# Nanobody replacements against an Fe(II)-dependent oxygenase

The surface covered by this nanobody consisted of a helical stretch rich in arginine and methionine, together with neighbouring strand and loop residues. It belongs to an Fe(II)-dependent oxygenase superfamily protein from Pseudomonadota. All structures and binding outcomes here were computed predictions, not measurements.

Target: MIVSFENILTPEELATMRRQLLEAEWARGISAGPQARQVKKNLQIPEQSPVLRDMRTIVMRALNRTPEVMSAVLPLKIIPPNFNRYTVEDSHYGKHIDSTLRPLPDGSYLRTDVSATLFLSDPDEYEGGELKITDTFGEQTVKLSAGSLITYPSGSLHEVTAVTSGERLGCYMFMQSLIRDTEKRRLLYEMDTSLRRLRSEQGEAHHELVALTGTYNNLVRMWSEC

Starting nanobody: QLQLQESGPGLVKPSETLSLTCTVSGGSVSTGGYEWGWIRQPPGKGLEWIGHIILGGYPDYNPSLENRVTISVDTSKNQFSLKLSSVTAADTAVYYCARRDSSSPDPFDVDVRGQGTLVTVSS

Predicted starting complex, target first:
């Protein structure tokens, strides 16, 4: 399930993030393993950077206020977001599948169910730098406007194509969902989307919508792993 | 209708930890779109925000307090809490628990607030 969300950042938030991140110190990205090191060539904000706290707060608040994102992901745990930059010199991330387990600061682990990219550069600011996501039905190429988010299964094969001009600034994050199974998560998202539309058309107190909302909640209860 | 109620000791000795709990009724601390936190008003002064919890536990603390403050959520009890360590007389205030909408840029723009509880720091 691949879903995009336009403009989850306000213009003011986006401007603040771009200004502060461009003034920050960047380092070459550290890979999780030898194969990732051979395919990954980008810049990342070091974990100790003082810029991260305020930037992470902006991103976390934007996610939290976007009901469609919450419905699509159903997050249980989230790794604090981090930031990457692709330049002509550090230009790409070759085809990979994201790591299955990620350590949290408290020493526990997060199972990566959903990966997300928040674009911080507009498409016309750089050439190349496309996020390509491959599944059994083909390849999807993604280059969203600044302030827009895409979510995709962490088990999906994907890459960032080489930046040949300009710079691609982005935010990446990993989430463990309440719902491990991608197909169950898709069904819940589709059901919730339909219920929201029907509530706007029929009113929230409509008897059948109350009943269907209860069914949705019971499916979440039955399928959640916490 | 969502309601917030503070509970905890009204008197704390200097250098000790101030500990308050907020009980949520008529809603859930797990509801998306909201942040849960604390503000305070020292006697004769304006409101001061302490901090909020975003998206299931990510904190946003007032930088002036961050080294002394911990805000936690207990979803099983539908509560969230404040711990403020190493208190002084300057920490005497009316403390309010609050819910804010993540859509608001203003940390004082809360949509639901408790009645407030006075905490006095005194020998």
């Amino acid at each position: 399930m691949i879903v995009s969300f336009e403009n989850i950042l306000t213009p003011e938030e986006l401007a603040t993030m771009r200004r502060q991140l461009l003034e920050a110190e960047w380092a070459r990205g550290i890979s999780a393993g030898p194969q990732a090191r051979q395919v990954k060539k980008n810049l990342q904000i070091p974990e100790q950077s003082p810029v991260l706290r305020d930037m992470r707060t902006i991103v976390m608040r934007a996610l939290n206020r976007t009901p469609e994102v919450m419905s699509a992901v159903l997050p249980l745990k989230i790794i604090p977001p981090n930031f990457n930059r692709y330049t002509v010199e550090d230009s790409h991330y070759g085809k990979h599948i994201d790591s299955t387990l990620r350590p949290l600061p408290d020493g526990s682990y997060l199972r990566t169910d959903v990966s997300a990219t928040l674009f911080l550069s507009d498409p016309d600011e750089y050439e190349g730098g496309e996020l390509k996501i491959t599944d059994t039905f083909g390849e999807q190429t993604v280059k969203l406007s600044a302030g827009s988010l895409i979510t995709y299964p962490s088990g999906s094969l994907h890459e960032v194509t080489a930046v040949t001009s300009g710079e691609r600034l982005g935010c990446y994050m990993f989430m463990q969902s309440l719902i491990r199974d991608t197909e169950k998560r898709r069904l819940l998202y589709e059901m919730d989307t339909s219920l929201r539309r029907l509530r706007s058309e029929q009113g929230e107190a409509h008897h059948e919508l109350v009943a269907l909302t209860g069914t949705y909640n019971n499916l979440v209860r039955m399928w959640s792993e916490c | 209708q969502l309601q917030l109620q503070e509970s905890g000791p009204g008197l704390v000795k200097p250098s000790e930890t101030l500990s308050l709990t907020c009980t949520v009724s008529g809603g859930s601390v797990s509801t998306g779109g909201y942040e849960w936190g604390w503000i305070r008003q020292p006697p004769g002064k304006g409101l001061e925000w302490i901090g909020h919890i975003i998206l299931g536990g990510y904190p946003d603390y007032n930088p002036s307090l961050e080294n002394r403050v911990t805000i936690s959520v207990d979803t099983s009890k539908n509560q969230f809490s404040l711990k403020l360590s190493s208190v002084t007389a300057a920490d005497t205030a009316v403390y309010y628990c609050a819910r804010r909408d993540s859509s608001s840029p203003d940390p004082f723009d809360v949509d639901v607030r408790g009645q407030g509880t006075l905490v006095t720091v005194s020998s």

Numbering is sequential along each chain, without an antibody scheme, and every replacement was in the binder. At the start, binder I54, L55 and Y58 of CDR2 lay against target M60. In CDR1, G33 and Y34 formed backbone hydrogen bonds to target N64, and E35 made a salt bridge with target R61.

## CDR2 and the flanking loops

Trial 1 replaced L with W at position 55 and Y with T at position 58, and ranked far worse than the start. Binder L55 had touched target M60, L63, N64, M70 and I78, while Y58 had covered target R56 and M60. The variant could not be placed reliably, leaving no new contacts to interpret.

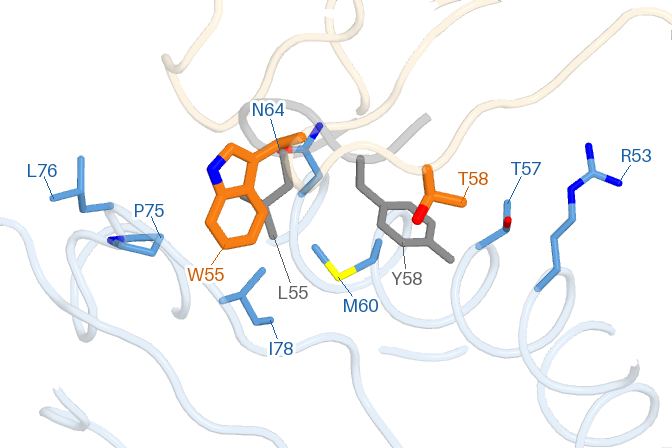
L to W at position 55 and Y to T at position 58 near target M60, N64 and I78, with old side chains gray, new ones orange and target residues blue. These views use one predicted model apiece and draw its polar contacts as dashes; the text counts only contacts that most of the models share.

Trial 2 combined L to W at position 55 with R to K at position 100, and ranked better, becoming the running best. The larger W55 gave up target M70 but reached V73, P75 and M175, and new backbone hydrogen bonds joined binder I54 to target N64 and binder G56 to target I78. In CDR3, K100 still held a positive charge near target R61. Since W55 was tolerated here, losing Y58 was probably the problem in trial 1.

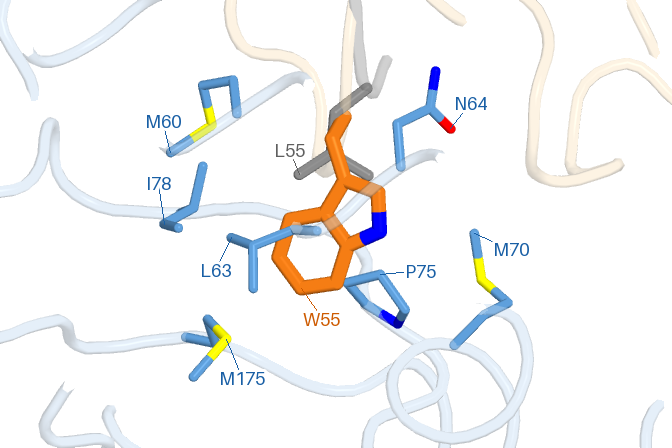
L to W at position 55 among target M60, M70, P75, I78 and M175.

In trial 3, G to P at position 32 and P to T at position 59 were predicted to destabilize the complex. Binder P32 met target M70, whereas T59 only grazed target R53 and T57. Binder W55 lost target L63 and N64, and the I54 hydrogen bond disappeared, which may have outweighed the added packing.

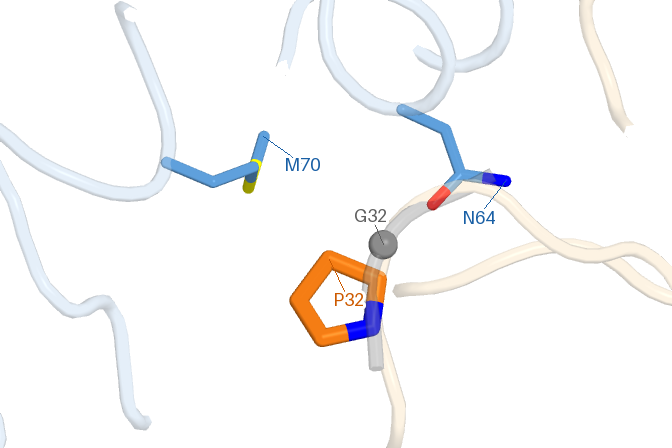
G to P at position 32 beside target N64 and M70.

Trial 4 paired G to P at position 32 with W to V at position 55, and the modelled interaction got stronger. Proline again rested on target M70, which glycine had only brushed. The compact V55 kept target M60, N64 and I78 and also met M70, while giving up the tryptophan's other contacts. Both replacements entered the running best, suggesting that proline alone did not explain trial 3.

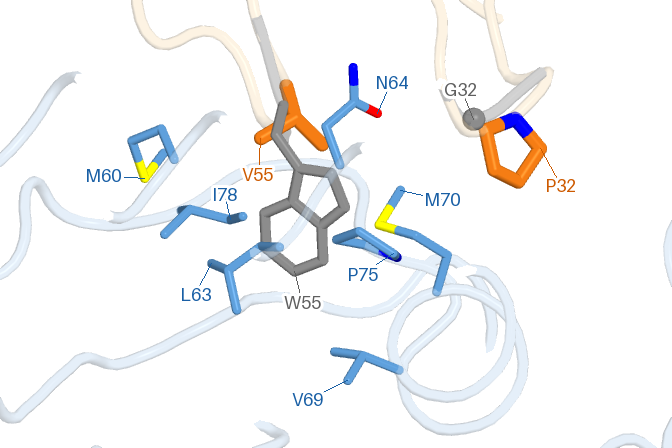
W to V at position 55 and G to P at position 32 near target M60, N64, M70 and I78.

Trial 5, with G to W at position 56 and Y to W at position 61, was predicted to be beneficial and became the running best. Binder W56 kept glycine's backbone bond to target I78, packed against target M60, L63, N64, M70, P75, L76 and I78, and hydrogen-bonded to N64. The pose shifted, bringing binder Y58 onto target I78. Binder W61 merely retained a backbone bond to target R53, so covering a mostly nonpolar patch with W56 was the likelier cause, although the replacements were not separated.

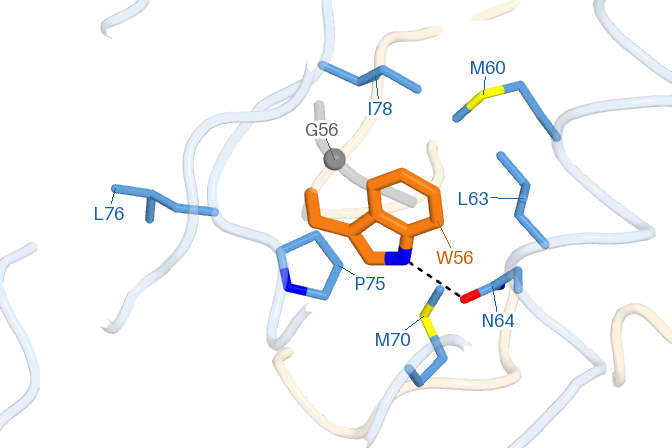
G to W at position 56 among target M60, L63, N64, M70, P75, L76 and I78.

## Around target M60 and I78

Trial 6 introduced I to A at position 54 and P to G at position 105, making binding far less likely, by the model. Binder I54 had packed against target M60 and N64, while P105 had scarcely reached target R61. No dependable pose emerged. Alanine offers less nonpolar surface and glycine can loosen a loop, so either might have contributed.

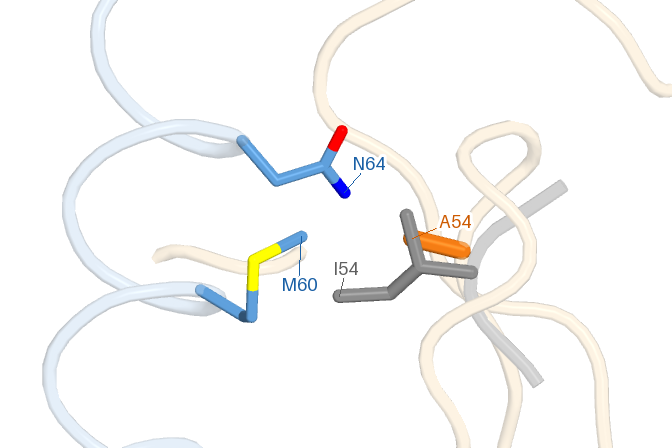
I to A at position 54 beside target M60 and N64.

In trial 7, I to Q at position 54 and W to V at position 56 were predicted to be strongly deleterious. The model found no convincing arrangement. A polar amide in place of isoleucine and a short branch in place of the indole plausibly undermined the packing around target M60.

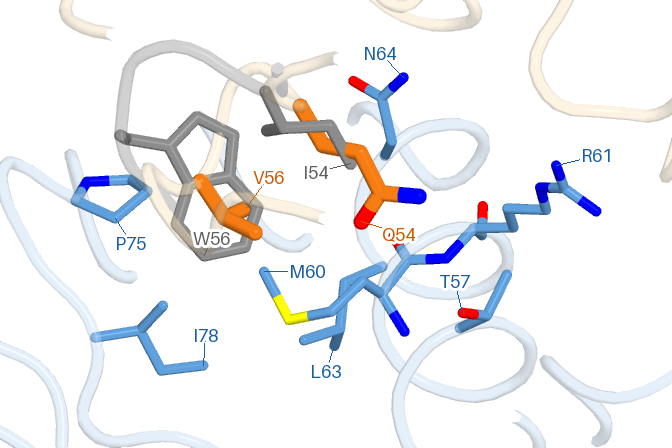
W to V at position 56 and I to Q at position 54 near target M60, N64, P75 and I78.

Trial 8 made W to F at position 56 and P to S at position 105, and ranked worse. Binder F56 retained only target P75, L76 and I78 and lost both hydrogen bonds, while S105 made no lasting contact. Phenylalanine is smaller than tryptophan and lacks its ring NH, which could explain the decline.

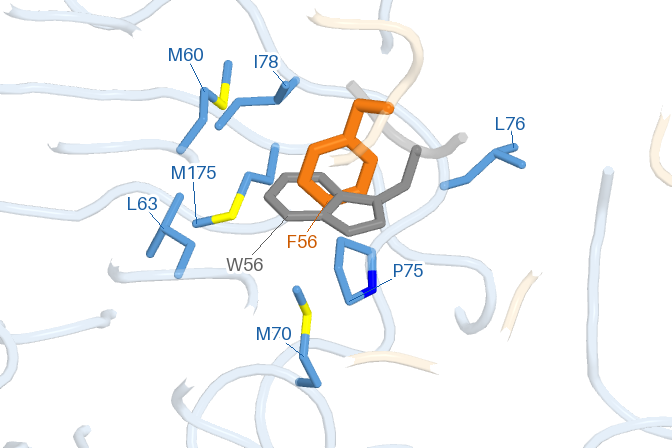
W to F at position 56 near target M70, P75, L76 and I78.

## The target helix and its neighbouring patch

With P to V at position 32 and E to W at position 35, trial 9 ranked far worse. Binder P32 had contacted target M70, and E35 had paired with target R61. The new pose was too uncertain to read, but exchanging a salt-bridging carboxylate for a bulky neutral ring was a plausible cost.

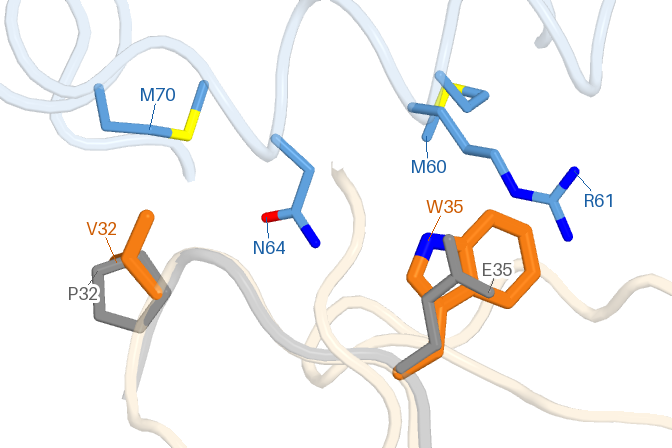
E to W at position 35 and P to V at position 32, laid onto the earlier design's pose near target R61 and M70.

Trial 10 tried P to T at position 32 and W to E at position 56, and the modelled interaction became much weaker. Binder T32 still touched target M70, but E56 held none of the tryptophan's contacts. A charged group probably had little to gain by leaving water for this nonpolar patch.

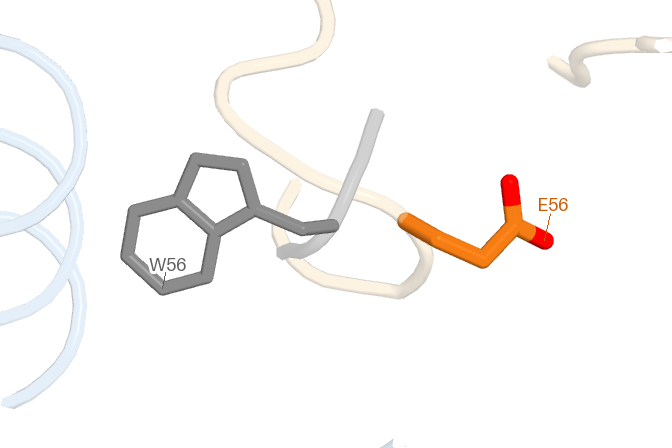
W to E at position 56, with the old binder laid onto the new pose and no target residue close enough to draw.

In trial 11, W to Q at position 56 and S to I at position 102 were predicted to destabilize the complex greatly. Binder Q56 reached only target P75. Binder I102 stayed against target R61 and N64 but lacked serine's hydrogen bond to N64, and G33 lost its bond to that residue's backbone. Packing and polar pairing both appeared to suffer.

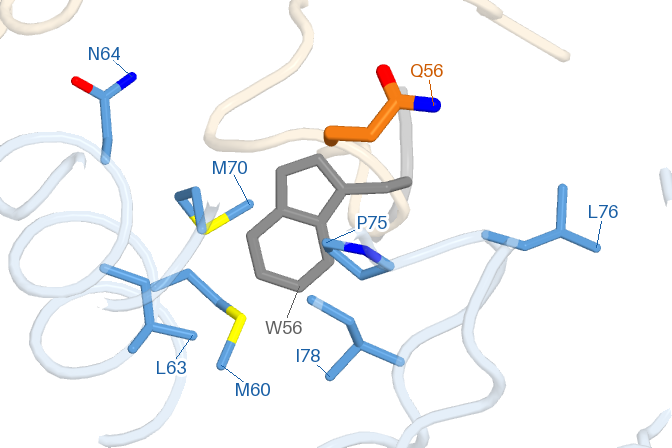
W to Q at position 56 near target N64, M70, P75 and I78.

## CDR2 between helix and strand

Trial 12 brought G to K at position 33 and Y to G at position 58, and was less likely to bind, by the model. Binder K33 preserved the backbone bonds to target N64, whereas G58 lost the tyrosine's contacts with target M60, I78, P80 and P81. As in trial 1, this pointed to a role for the aromatic ring.

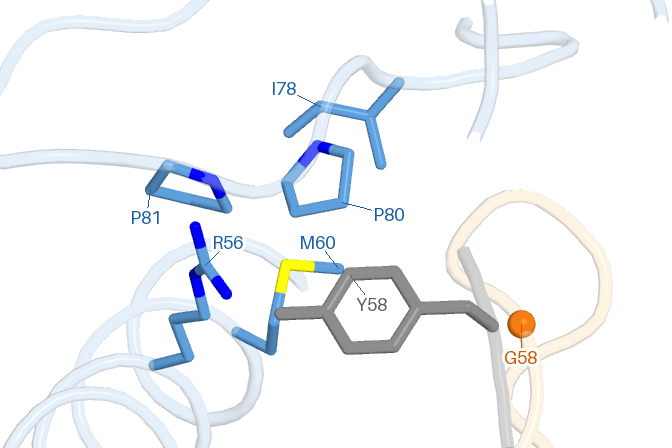
Y to G at position 58 near target M60, I78, P80 and P81.

Trial 13, with W to S at position 56 and D to N at position 60, ranked far worse. No trustworthy pose was obtained. Serine was presumably too small to cover the tryptophan's patch. Binder D60 had hydrogen-bonded to target T57 and formed a salt bridge with target R53, a charge pairing that asparagine cannot supply.

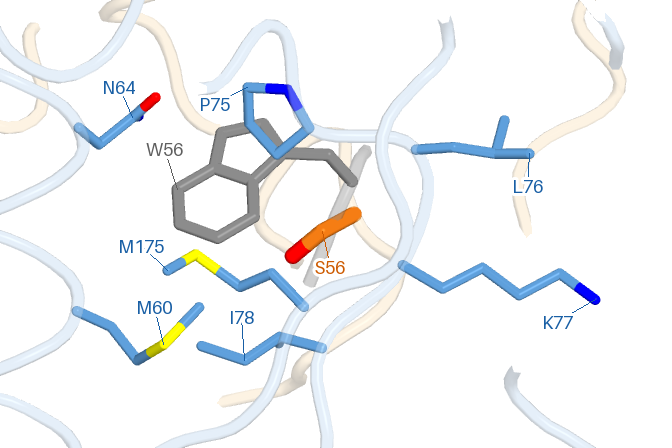
W to S at position 56, laid onto the earlier design's pose near target M60, P75 and I78.

In trial 14, W to F at position 56 and P to K at position 105 weakened the modelled interaction. Binder F56 touched target M70, P75 and I78, again without hydrogen bonds, and K105 only skimmed target E12 and E13. The resemblance to trial 8 suggested that phenylalanine was an incomplete substitute.

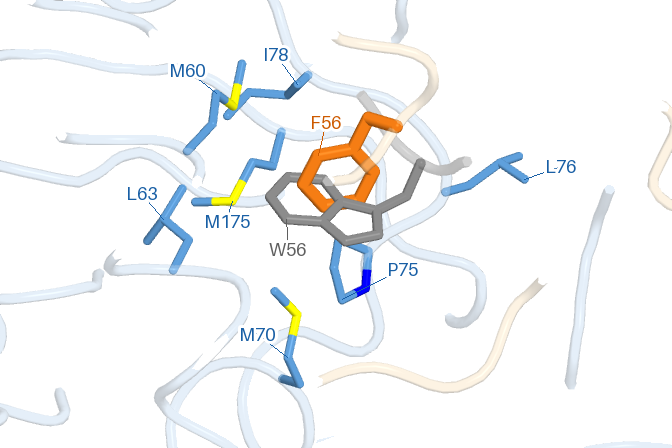
W to F at position 56 beside target M60, M70, P75 and I78.

Trial 15 combined I to A at position 54 with W to G at position 56, and was predicted to be highly deleterious. The variant had no reliable placement. Earlier designs had tolerated glycine at 56 alongside I54, so trimming both side chains probably left too little packing against target M60 and N64.

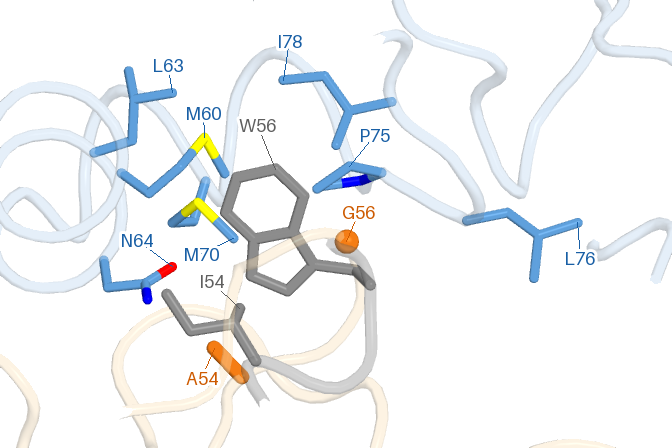
W to G at position 56 and I to A at position 54 near target M60, N64 and I78.

## The whole interface

The overall best came from trial 5 and ranked far better than the start, with a confidently predicted interface. It carried the new residues P32, V55, W56, W61 and K100.

Final nanobody: QLQLQESGPGLVKPSETLSLTCTVSGGSVSTPGYEWGWIRQPPGKGLEWIGHIIVWGYPDWNPSLENRVTISVDTSKNQFSLKLSSVTAADTAVYYCARKDSSSPDPFDVDVRGQGTLVTVSS

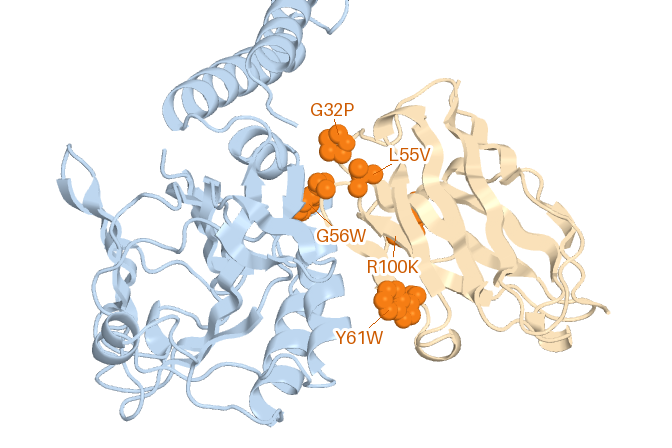
The final complex, with the target pale blue, the binder pale orange and side chains that differ from the start as orange spheres.

The predictions favored a nonpolar CDR2 face: tryptophan at 56 spanning target M60, M70, P75 and I78, isoleucine at 54 against target M60 and N64, and tyrosine at 58 reaching target P80 and P81. Position 55 accepted nonpolar side chains of different sizes, and proline at 32 sat against target M70.

Around this core, the best design kept hydrogen bonds from binder G33, Y34 and S102 to target N64, and acidic E35 and D60 opposite target R61 and R53. The predictions disfavored small or polar residues at 54, 56 and 58, and removal of either acid, although each of these was tested alongside another replacement.